Target, the bacterial hydrogenase 3 maturation endopeptidase HyCI: MRPLIKDLFEPVPGGVTLVITVGNGLRSDDGAGPYIAAKAAEPHPGVALLDAGDKPENVLDKAVSFKPARTIIIDAADFGGQPGDIRLLPEDAIPSNTLTTHTFPLPVVAKMIAEDTGSEIFFIGIQPKSMAFGEGLSDEVRAAADLIVQYISA

Starting design, an 84-residue minibinder: MSEVELAREFARQHIRNYRRLLETYPLTPEQRRDAERDLAKSEALLRSSDGEVARRIAAAPNPGSLREQARQGRYTGSFLDQVE

The two are predicted to dock like this:
């Protein structure tokens, strides 16, 4: 049974929820992750936030240092939805649905975090409208990102 | 810690993580070549003089503070992408 997305951002009793945002602010809606990280500068206590940019493997040491009970990885993903749709994605959907180039697939990075910390891992995708070169989110993706900022900050 | 020291620390972390990934996970040949290329960039940075590292930091396309990146736990590696 998959939890409601908003519930994933609730504090875990006795633990830390780590949010890792992935994306490239120079690629239109692929900037949703960086936008979320910038807007959620003061997460709710019990929630930590890492802005991984487009190289999530480069934040592994910091992510592990939080000793998270739950890790939520947020990226733009084409899962066939409407622009701005937010979806909890199964592991097998993430590598084929990410629109940014990574040296390592996100599930590999997530597995390293889980192995080192015992954390539960969740993938949240935001359906982009455009990934063209250029700054700025579409209205639909901005609204989705703002909702996630509210969940992180609540 | 100076920006040069931060850059070297990030390079050491990058090398450690990439060596683990290359030794542990079944990568495709393309993924392996890409990871080995990125690893070599970090190794080259550790061989570079402090002056060369400082010049690369200053010339990076987004020359924002490495201290800010370290504070947020994010390292973009933009100046490593210019290492040949």
């Amino acid at each position: 049974m998959r939890p409601l997305i908003k519930d994933l951002f609730e504090p875990v009793p006795g633990g830390v929820t780590l949010v890792i945002t992935v994306g490239n602010g120079l690629r239109s809606d692929d900037g949703a992750g960086p936008y979320i990280a910038a807007k959620a500068a003061e997460p709710h206590p019990g929630v930590a936030l890492l802005d991984a940019g487009d190289k999530p493997e480069n934040v592994l040491d910091k992510a592990v240092s939080f000793k998270p009970a739950r890790t939520i990885i947020i990226d733009a993903a084409d899962f066939g939805g409407q622009p701005g749709d937010i979806r909890l994605l199964p592991e097998d959907a993430i590598p084929s649905n990410t629109l940014t180039t990574h040296t390592f697939p996100l599930p590999v990075v997530a597995k390293m975090i889980a192995e080192d910390t015992g954390s539960e891992i969740f993938f949240i995708g935001i359906q982009p409208k455009s990934m063209a070169f250029g700054e700025g989110l579409s209205d639909e993706v901005r609204a989705a990102a703002d909702l996630i900022v509210q969940y992180i900050s609540a | 810690m100076s920006e040069v020291e931060l850059a070297r620390e990030f390079a050491r972390q990058h090398i450690r993580n990439y060596r683990r990934l290359l030794e542990t996970y079944p990568l495709t040949p393309e993924q392996r070549r890409d990871a080995e290329r990125d690893l070599a960039k970090s190794e080259a940075l550790l061989r570079s003089s402090d002056g060369e590292v400082a010049r690369r930091i200053a010339a990076a396309p987004n020359p924002g503070s490495l201290r800010e990146q370290a504070r947020q736990g994010r390292y973009t590696g933009s100046f490593l992408d210019q290492v040949e």

The site on HyCI combined a hydrophobic patch (F104, V108 and M112) with acidic residues, including D51, E57, D61, E115 and D116. The binder's first helix supplied most of the starting contacts, joined by the following loop, the second helix and a loop near the C-terminus. All structures and outcomes here were predicted by a structural model and, though plausible, remain untested. Every edit was made to the binder.

## Variant 1: L21->P

L21->P came out behind the starting design in the prediction. In the first helix, L21 had rested against target F104, V108 and M112, whereas the proline variant could not be placed reliably. Proline lacks a backbone amide hydrogen and probably disturbed the helix.

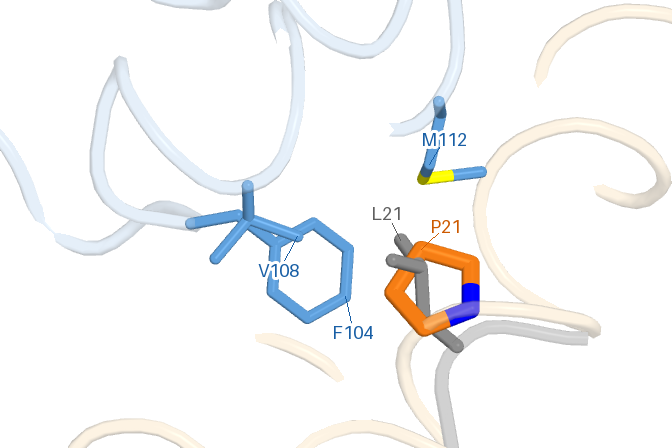
L21->P, with the old side chain in gray, the new one in orange, and target F104, V108 and M112 in blue. The close-ups each come from a single predicted structure, whose polar contacts are dashed; a bond that most other predictions lack is treated as absent in the text.

## Variant 2: L21->A

L21->A came out far ahead in the prediction and became the best design so far. Alanine kept the contact with target F104 but no longer reached V108 or M112. In this design, binder Y25 additionally met target M112 and hydrogen-bonded to E115. A small, helix-friendly residue may have let its neighbors settle more closely against the target.

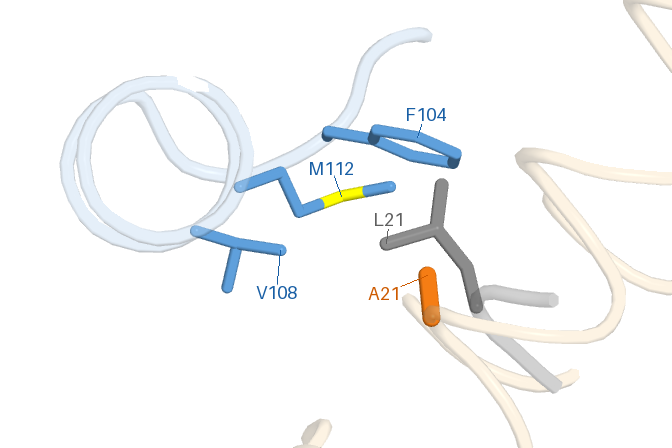
L21->A beside target F104, V108 and M112.

## Variant 3: F10->W and R74->K

Together, F10->W and R74->K fell behind the best design so far in the prediction. Tryptophan in the first helix lay against target N58, as phenylalanine had. In the C-terminal loop, lysine still touched target D51 but lost arginine's salt bridge to it, while binder D81 gained one with target K55. The lost bridge may have mattered, but neither edit was tested alone.

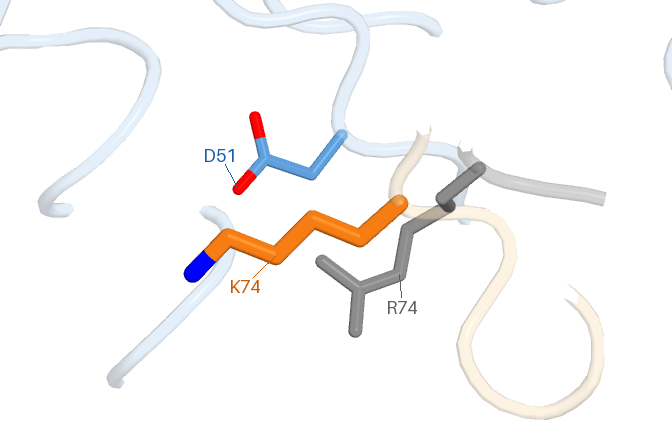
R74->K beside target D51.

## Variant 4: F10->V and R16->P

The prediction put F10->V with R16->P far behind. These first-helix positions lost, respectively, their packing against target N58 and their salt bridge to target D61. The binder shifted, bringing its H14 and Y18 into hydrogen bonds with N58, and its R74 stopped packing against target D51. Both the missing contacts and a helix distorted by proline were plausible causes.

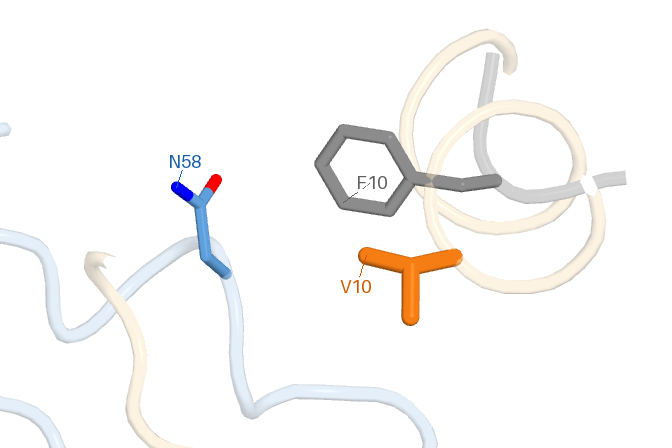
F10->V beside target N58.

## Variant 5: H14->S and G73->E

H14->S with G73->E came out behind in the prediction. H14 in the first helix had only grazed target N58, and loop residue G73 had brushed target N58, V59 and K62. Neither replacement held a contact, and the binder moved. Its D38 formed a salt bridge with target K55 but approached the like-charged E57, and its G77 made a backbone hydrogen bond with target D51. These gains apparently did not offset changes such as the lost packing of binder F10 and R74.

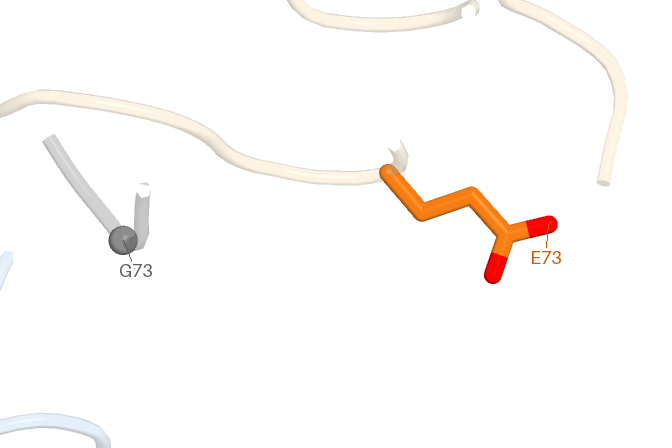
G73->E, with the old binder superimposed on the new pose and no target residue near enough to draw.

## Variant 6: R20->Q

R20->Q left the design far behind in the prediction. From the first helix, arginine had lain against target M112 and formed salt bridges with E115 and D116. With the shorter, neutral glutamine, the binder sat differently, and this residue only skimmed target D78 and P95. The charge pairing seemed to help fix the binder's position.

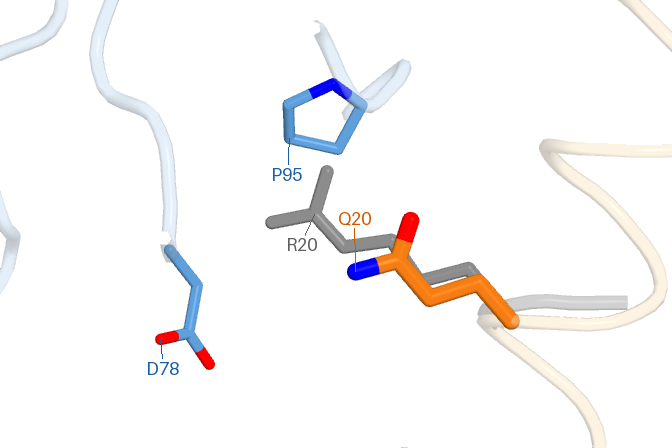
R20->Q with target D78 and P95, the old binder superimposed on the new pose.

## Variant 7: Q13->E

With Q13->E, the design slipped behind in the prediction. This first-helix residue still touched target D61, but now set a negative charge beside it, and binder F10 lost its packing against target N58. Because the side chain hardly changed in size, repulsion was the likely explanation.

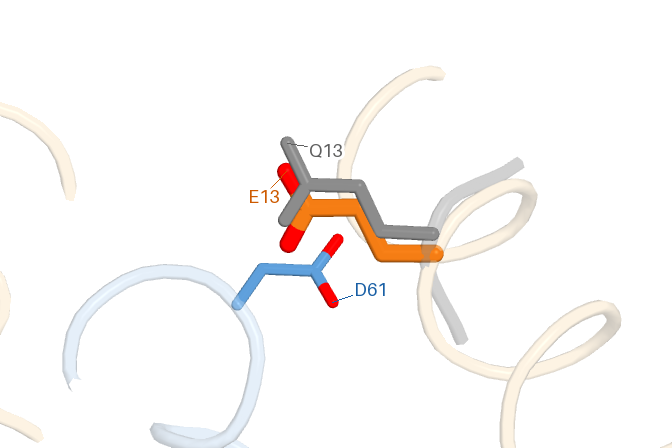
Q13->E beside target D61.

## Variant 8: R16->F

R16->F came out far behind in the prediction. Arginine had formed a salt bridge with target D61, and with phenylalanine no dependable arrangement of the complex emerged. An aromatic ring cannot balance a carboxylate's charge, which suggested that this position needed more than bulk.

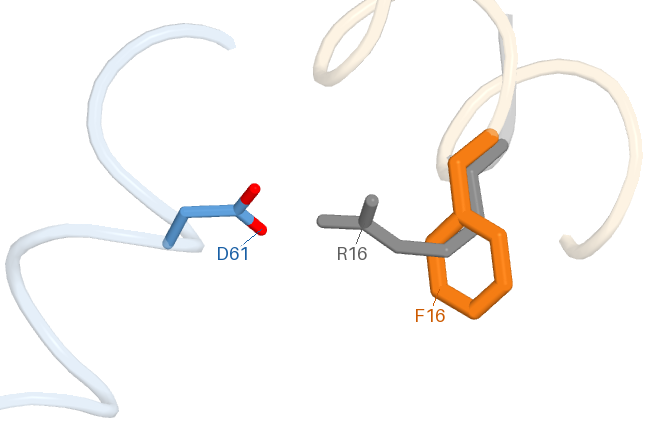
R16->F beside target D61.

## Variant 9: F10->W and Y25->M

Combining F10->W with Y25->M put the design far behind in the prediction. F10 had touched target N58, while loop residue Y25 had covered target V108, K111 and M112 and hydrogen-bonded to E115. The variant's placement was uncertain. Methionine lacks tyrosine's ring and hydroxyl, a plausible cost, although tryptophan may also have contributed.

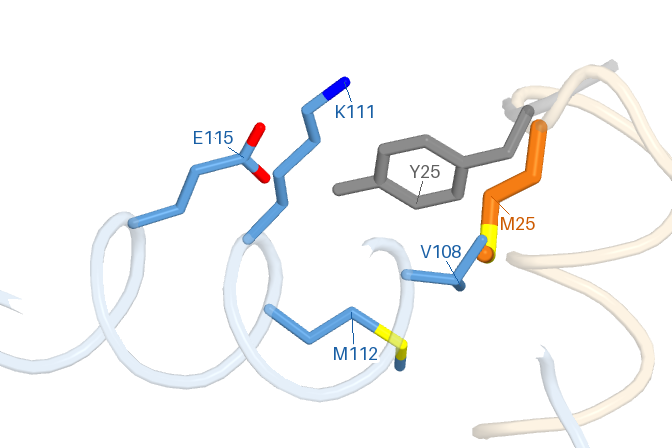
Y25->M with target V108, K111, M112 and E115, the variant superimposed on the earlier design's pose.

## Variant 10: F10->H

F10->H finished behind in the prediction. Where phenylalanine had packed against target N58, histidine made only glancing contact. The smaller, more polar ring probably covered this part of the site less well.

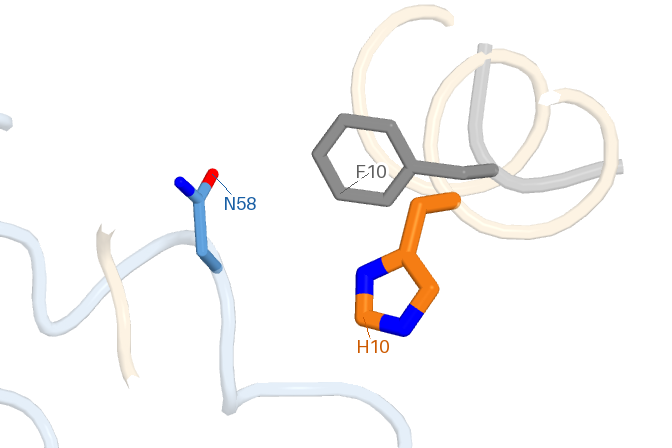
F10->H beside target N58.

## Variant 11: L27->G

The prediction placed L27->G far behind. In the loop after the first helix, leucine had rested on target P105, and without it the binder had no well-defined position. Glycine removed a hydrophobic side chain and may also have loosened the loop carrying binder Y25.

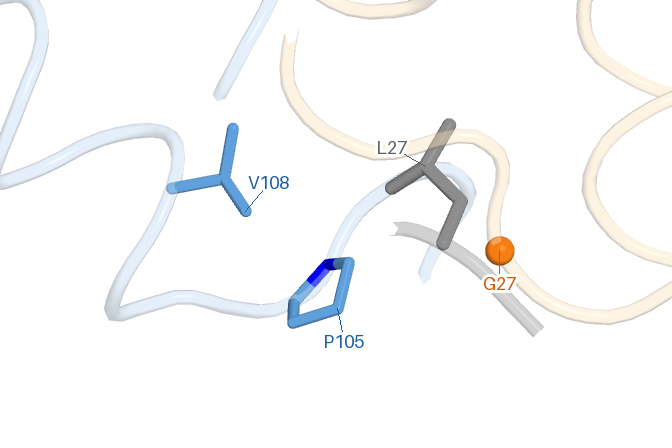
L27->G beside target P105 and V108.

## Variant 12: Y18->E

Y18->E came out behind in the prediction. This first-helix tyrosine had touched target E57 and F104 and hydrogen-bonded to E57. Glutamate kept only the contact with F104, which binder N17 now also reached. A carboxylate was presumably a poor substitute for a hydrogen-bond donor facing an acidic residue.

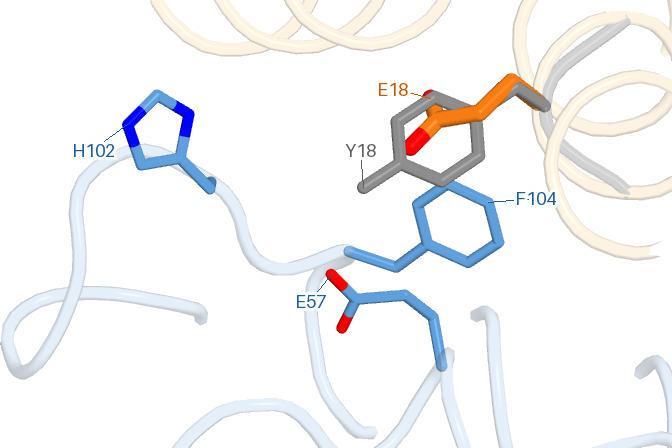
Y18->E beside target E57, H102 and F104.

## Variant 13: R20->S

R20->S fell far behind in the prediction. Serine kept neither arginine's packing against target M112 nor its salt bridges to E115 and D116, and the binder adopted another pose. As with glutamine, polarity alone seemed unable to replace a long, positively charged side chain.

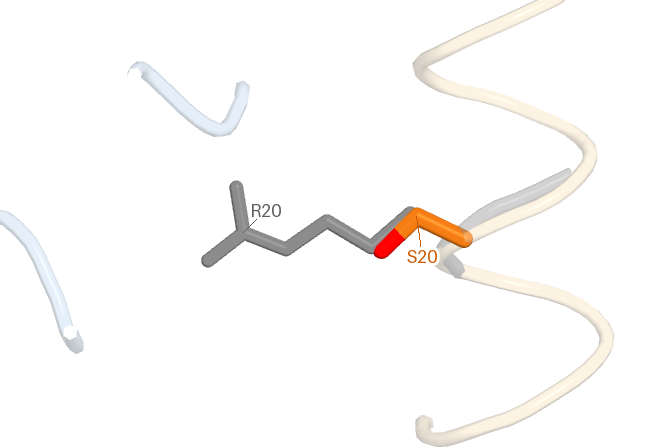
R20->S, with the old binder superimposed on the new pose and no target residue near enough to draw.

## Variant 14: Y18->I and Y25->M

The pair Y18->I and Y25->M ended far behind in the prediction. The tyrosines' hydrogen bonds to target E57 and E115 disappeared, and the binder docked differently, with I18 just brushing target L99 and T101 and M25 holding no consistent contact. The tyrosines probably helped orient the binder, though this variant could not separate their roles.

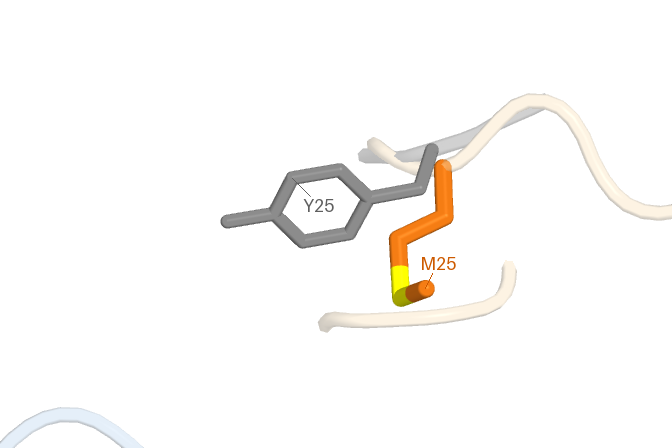
Y25->M, with the old binder superimposed on the new pose and no target residue within drawing range.

## Variant 15: Y18->E and Y75->A

Y18->E together with Y75->A came out far behind in the prediction. E18 again kept target F104 and lost E57, while alanine in the C-terminal loop gave up a faint contact with target N58. Binder F10 also left N58, binder D38 neared the like-charged E57, and binder D81 paired with target K55. The setback exceeded that of Y18->E alone, suggesting that Y75 mattered more than its light contact could explain.

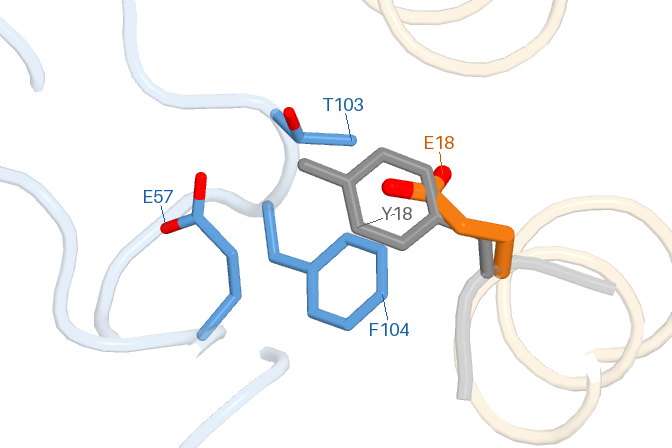
Y18->E beside target E57, T103 and F104.

## Variant 16: Y25->L

Y25->L dropped far behind in the prediction. Tyrosine had spanned target V108, K111 and M112 and hydrogen-bonded to E115, but the leucine variant could not be positioned with confidence. Hydrophobicity alone therefore seemed insufficient, pointing to a need for the ring, its hydroxyl or both.

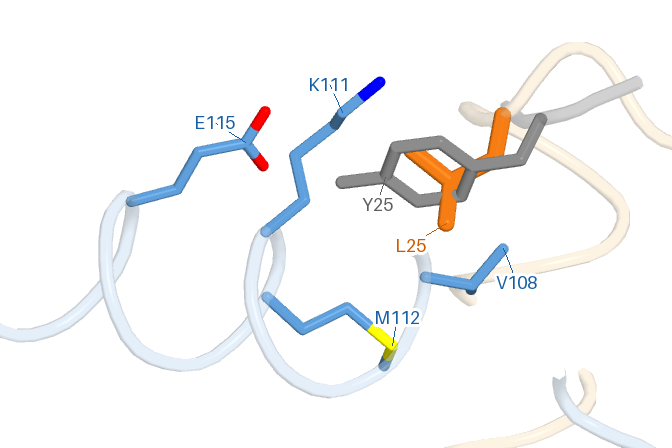
Y25->L beside target V108, K111, M112 and E115.

## Variant 17: A35->L

A35->L came out ahead in the prediction and joined L21->A in the best design so far. Alanine in the second helix had made no lasting contact, whereas leucine reached target F104. The longer hydrophobic side chain probably buried more of that ring while still suiting a helix.

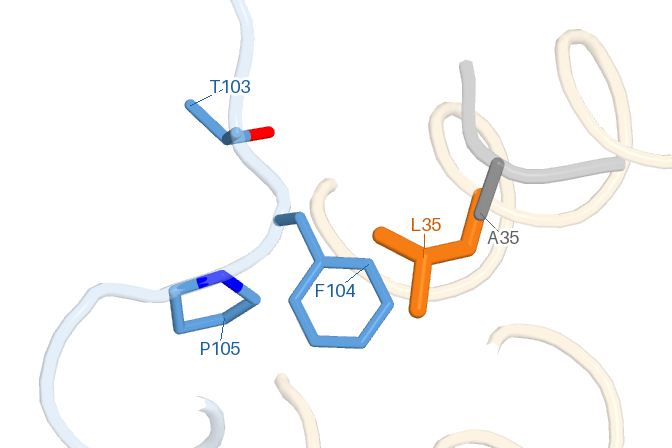
A35->L beside target T103, F104 and P105.

## Variant 18: F10->Q and Q13->H

F10->Q with Q13->H landed far behind the best design so far in the prediction. H13 stayed against target D61 and added a hydrogen bond to it, and binder D81 met target K55. However, target N58 lost both the packing from binder position 10 and a backbone hydrogen bond from binder Y75. Those losses may have outweighed the gains, but neither edit was isolated.

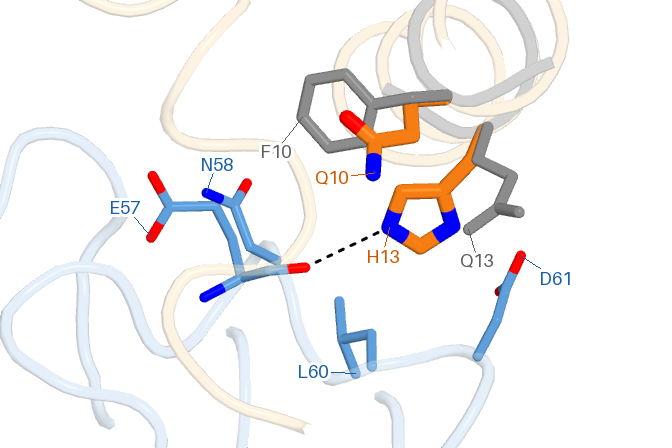
Q13->H and F10->Q beside target E57, N58, L60 and D61.

## Variant 19: D38->E and R74->Q

D38->E with R74->Q moved ahead in the prediction, and both edits were kept. In the second helix, D38 had lacked a stable contact, while the longer glutamate reached target T103. R74 had lain against target L50 and D51, whereas glutamine touched L50 and V59 and hydrogen-bonded to the backbone of D51. Either change, or both, could have accounted for the gain.

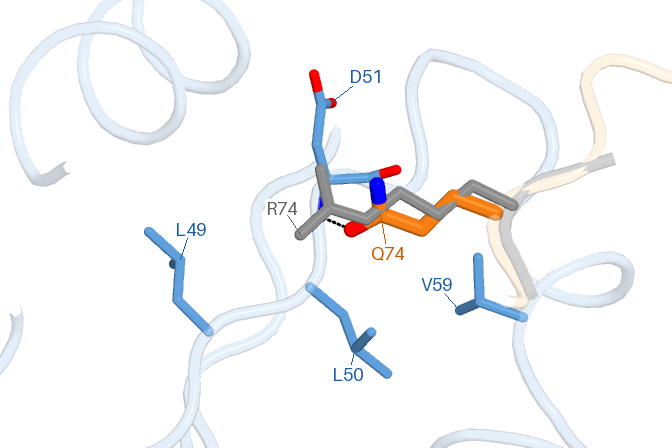
R74->Q beside target L49, L50, D51 and V59.

## The final design

The best design overall carried L21->A, A35->L, D38->E and R74->Q. It came out far ahead of the starting design in the prediction, with a confidently modelled interface.

Final sequence: MSEVELAREFARQHIRNYRRALETYPLTPEQRRDLERELAKSEALLRSSDGEVARRIAAAPNPGSLREQARQGQYTGSFLDQVE

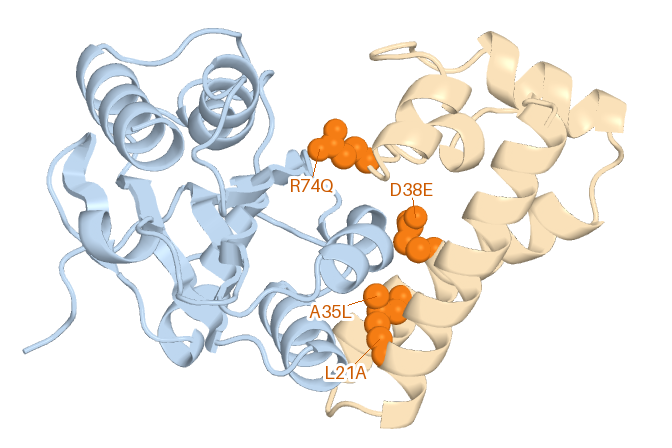
The final complex, with the target in pale blue, the binder in pale orange and the side chains that differ from the start as orange spheres.

## What the predictions favored

The predictions favored a first helix that met the target's acidic residues with positive charges and hydrogen-bond donors. Binder R16 paired with target D61, supported by neutral Q13 and N17, and binder R20 bridged to target E115 and D116. Tyrosines at binder positions 18 and 25 combined packing with hydrogen bonds to target E57 and E115, respectively, and phenylalanine at 10 covered target N58.

Around target F104 and P105, the preferred size depended on position: a small alanine at binder 21, but leucines at 27 and 35. Glutamate at 38, reaching target T103, and glutamine at 74, bonding to the backbone of target D51, were favored as a pair.

The predictions argued against proline in the first helix, glycine at 27, and acidic residues at 13 or 18, where they would face target carboxylates. They also disfavored every tested replacement of binder R16, R20 or Y25, each of which gave up a salt bridge or hydrogen bond to the target.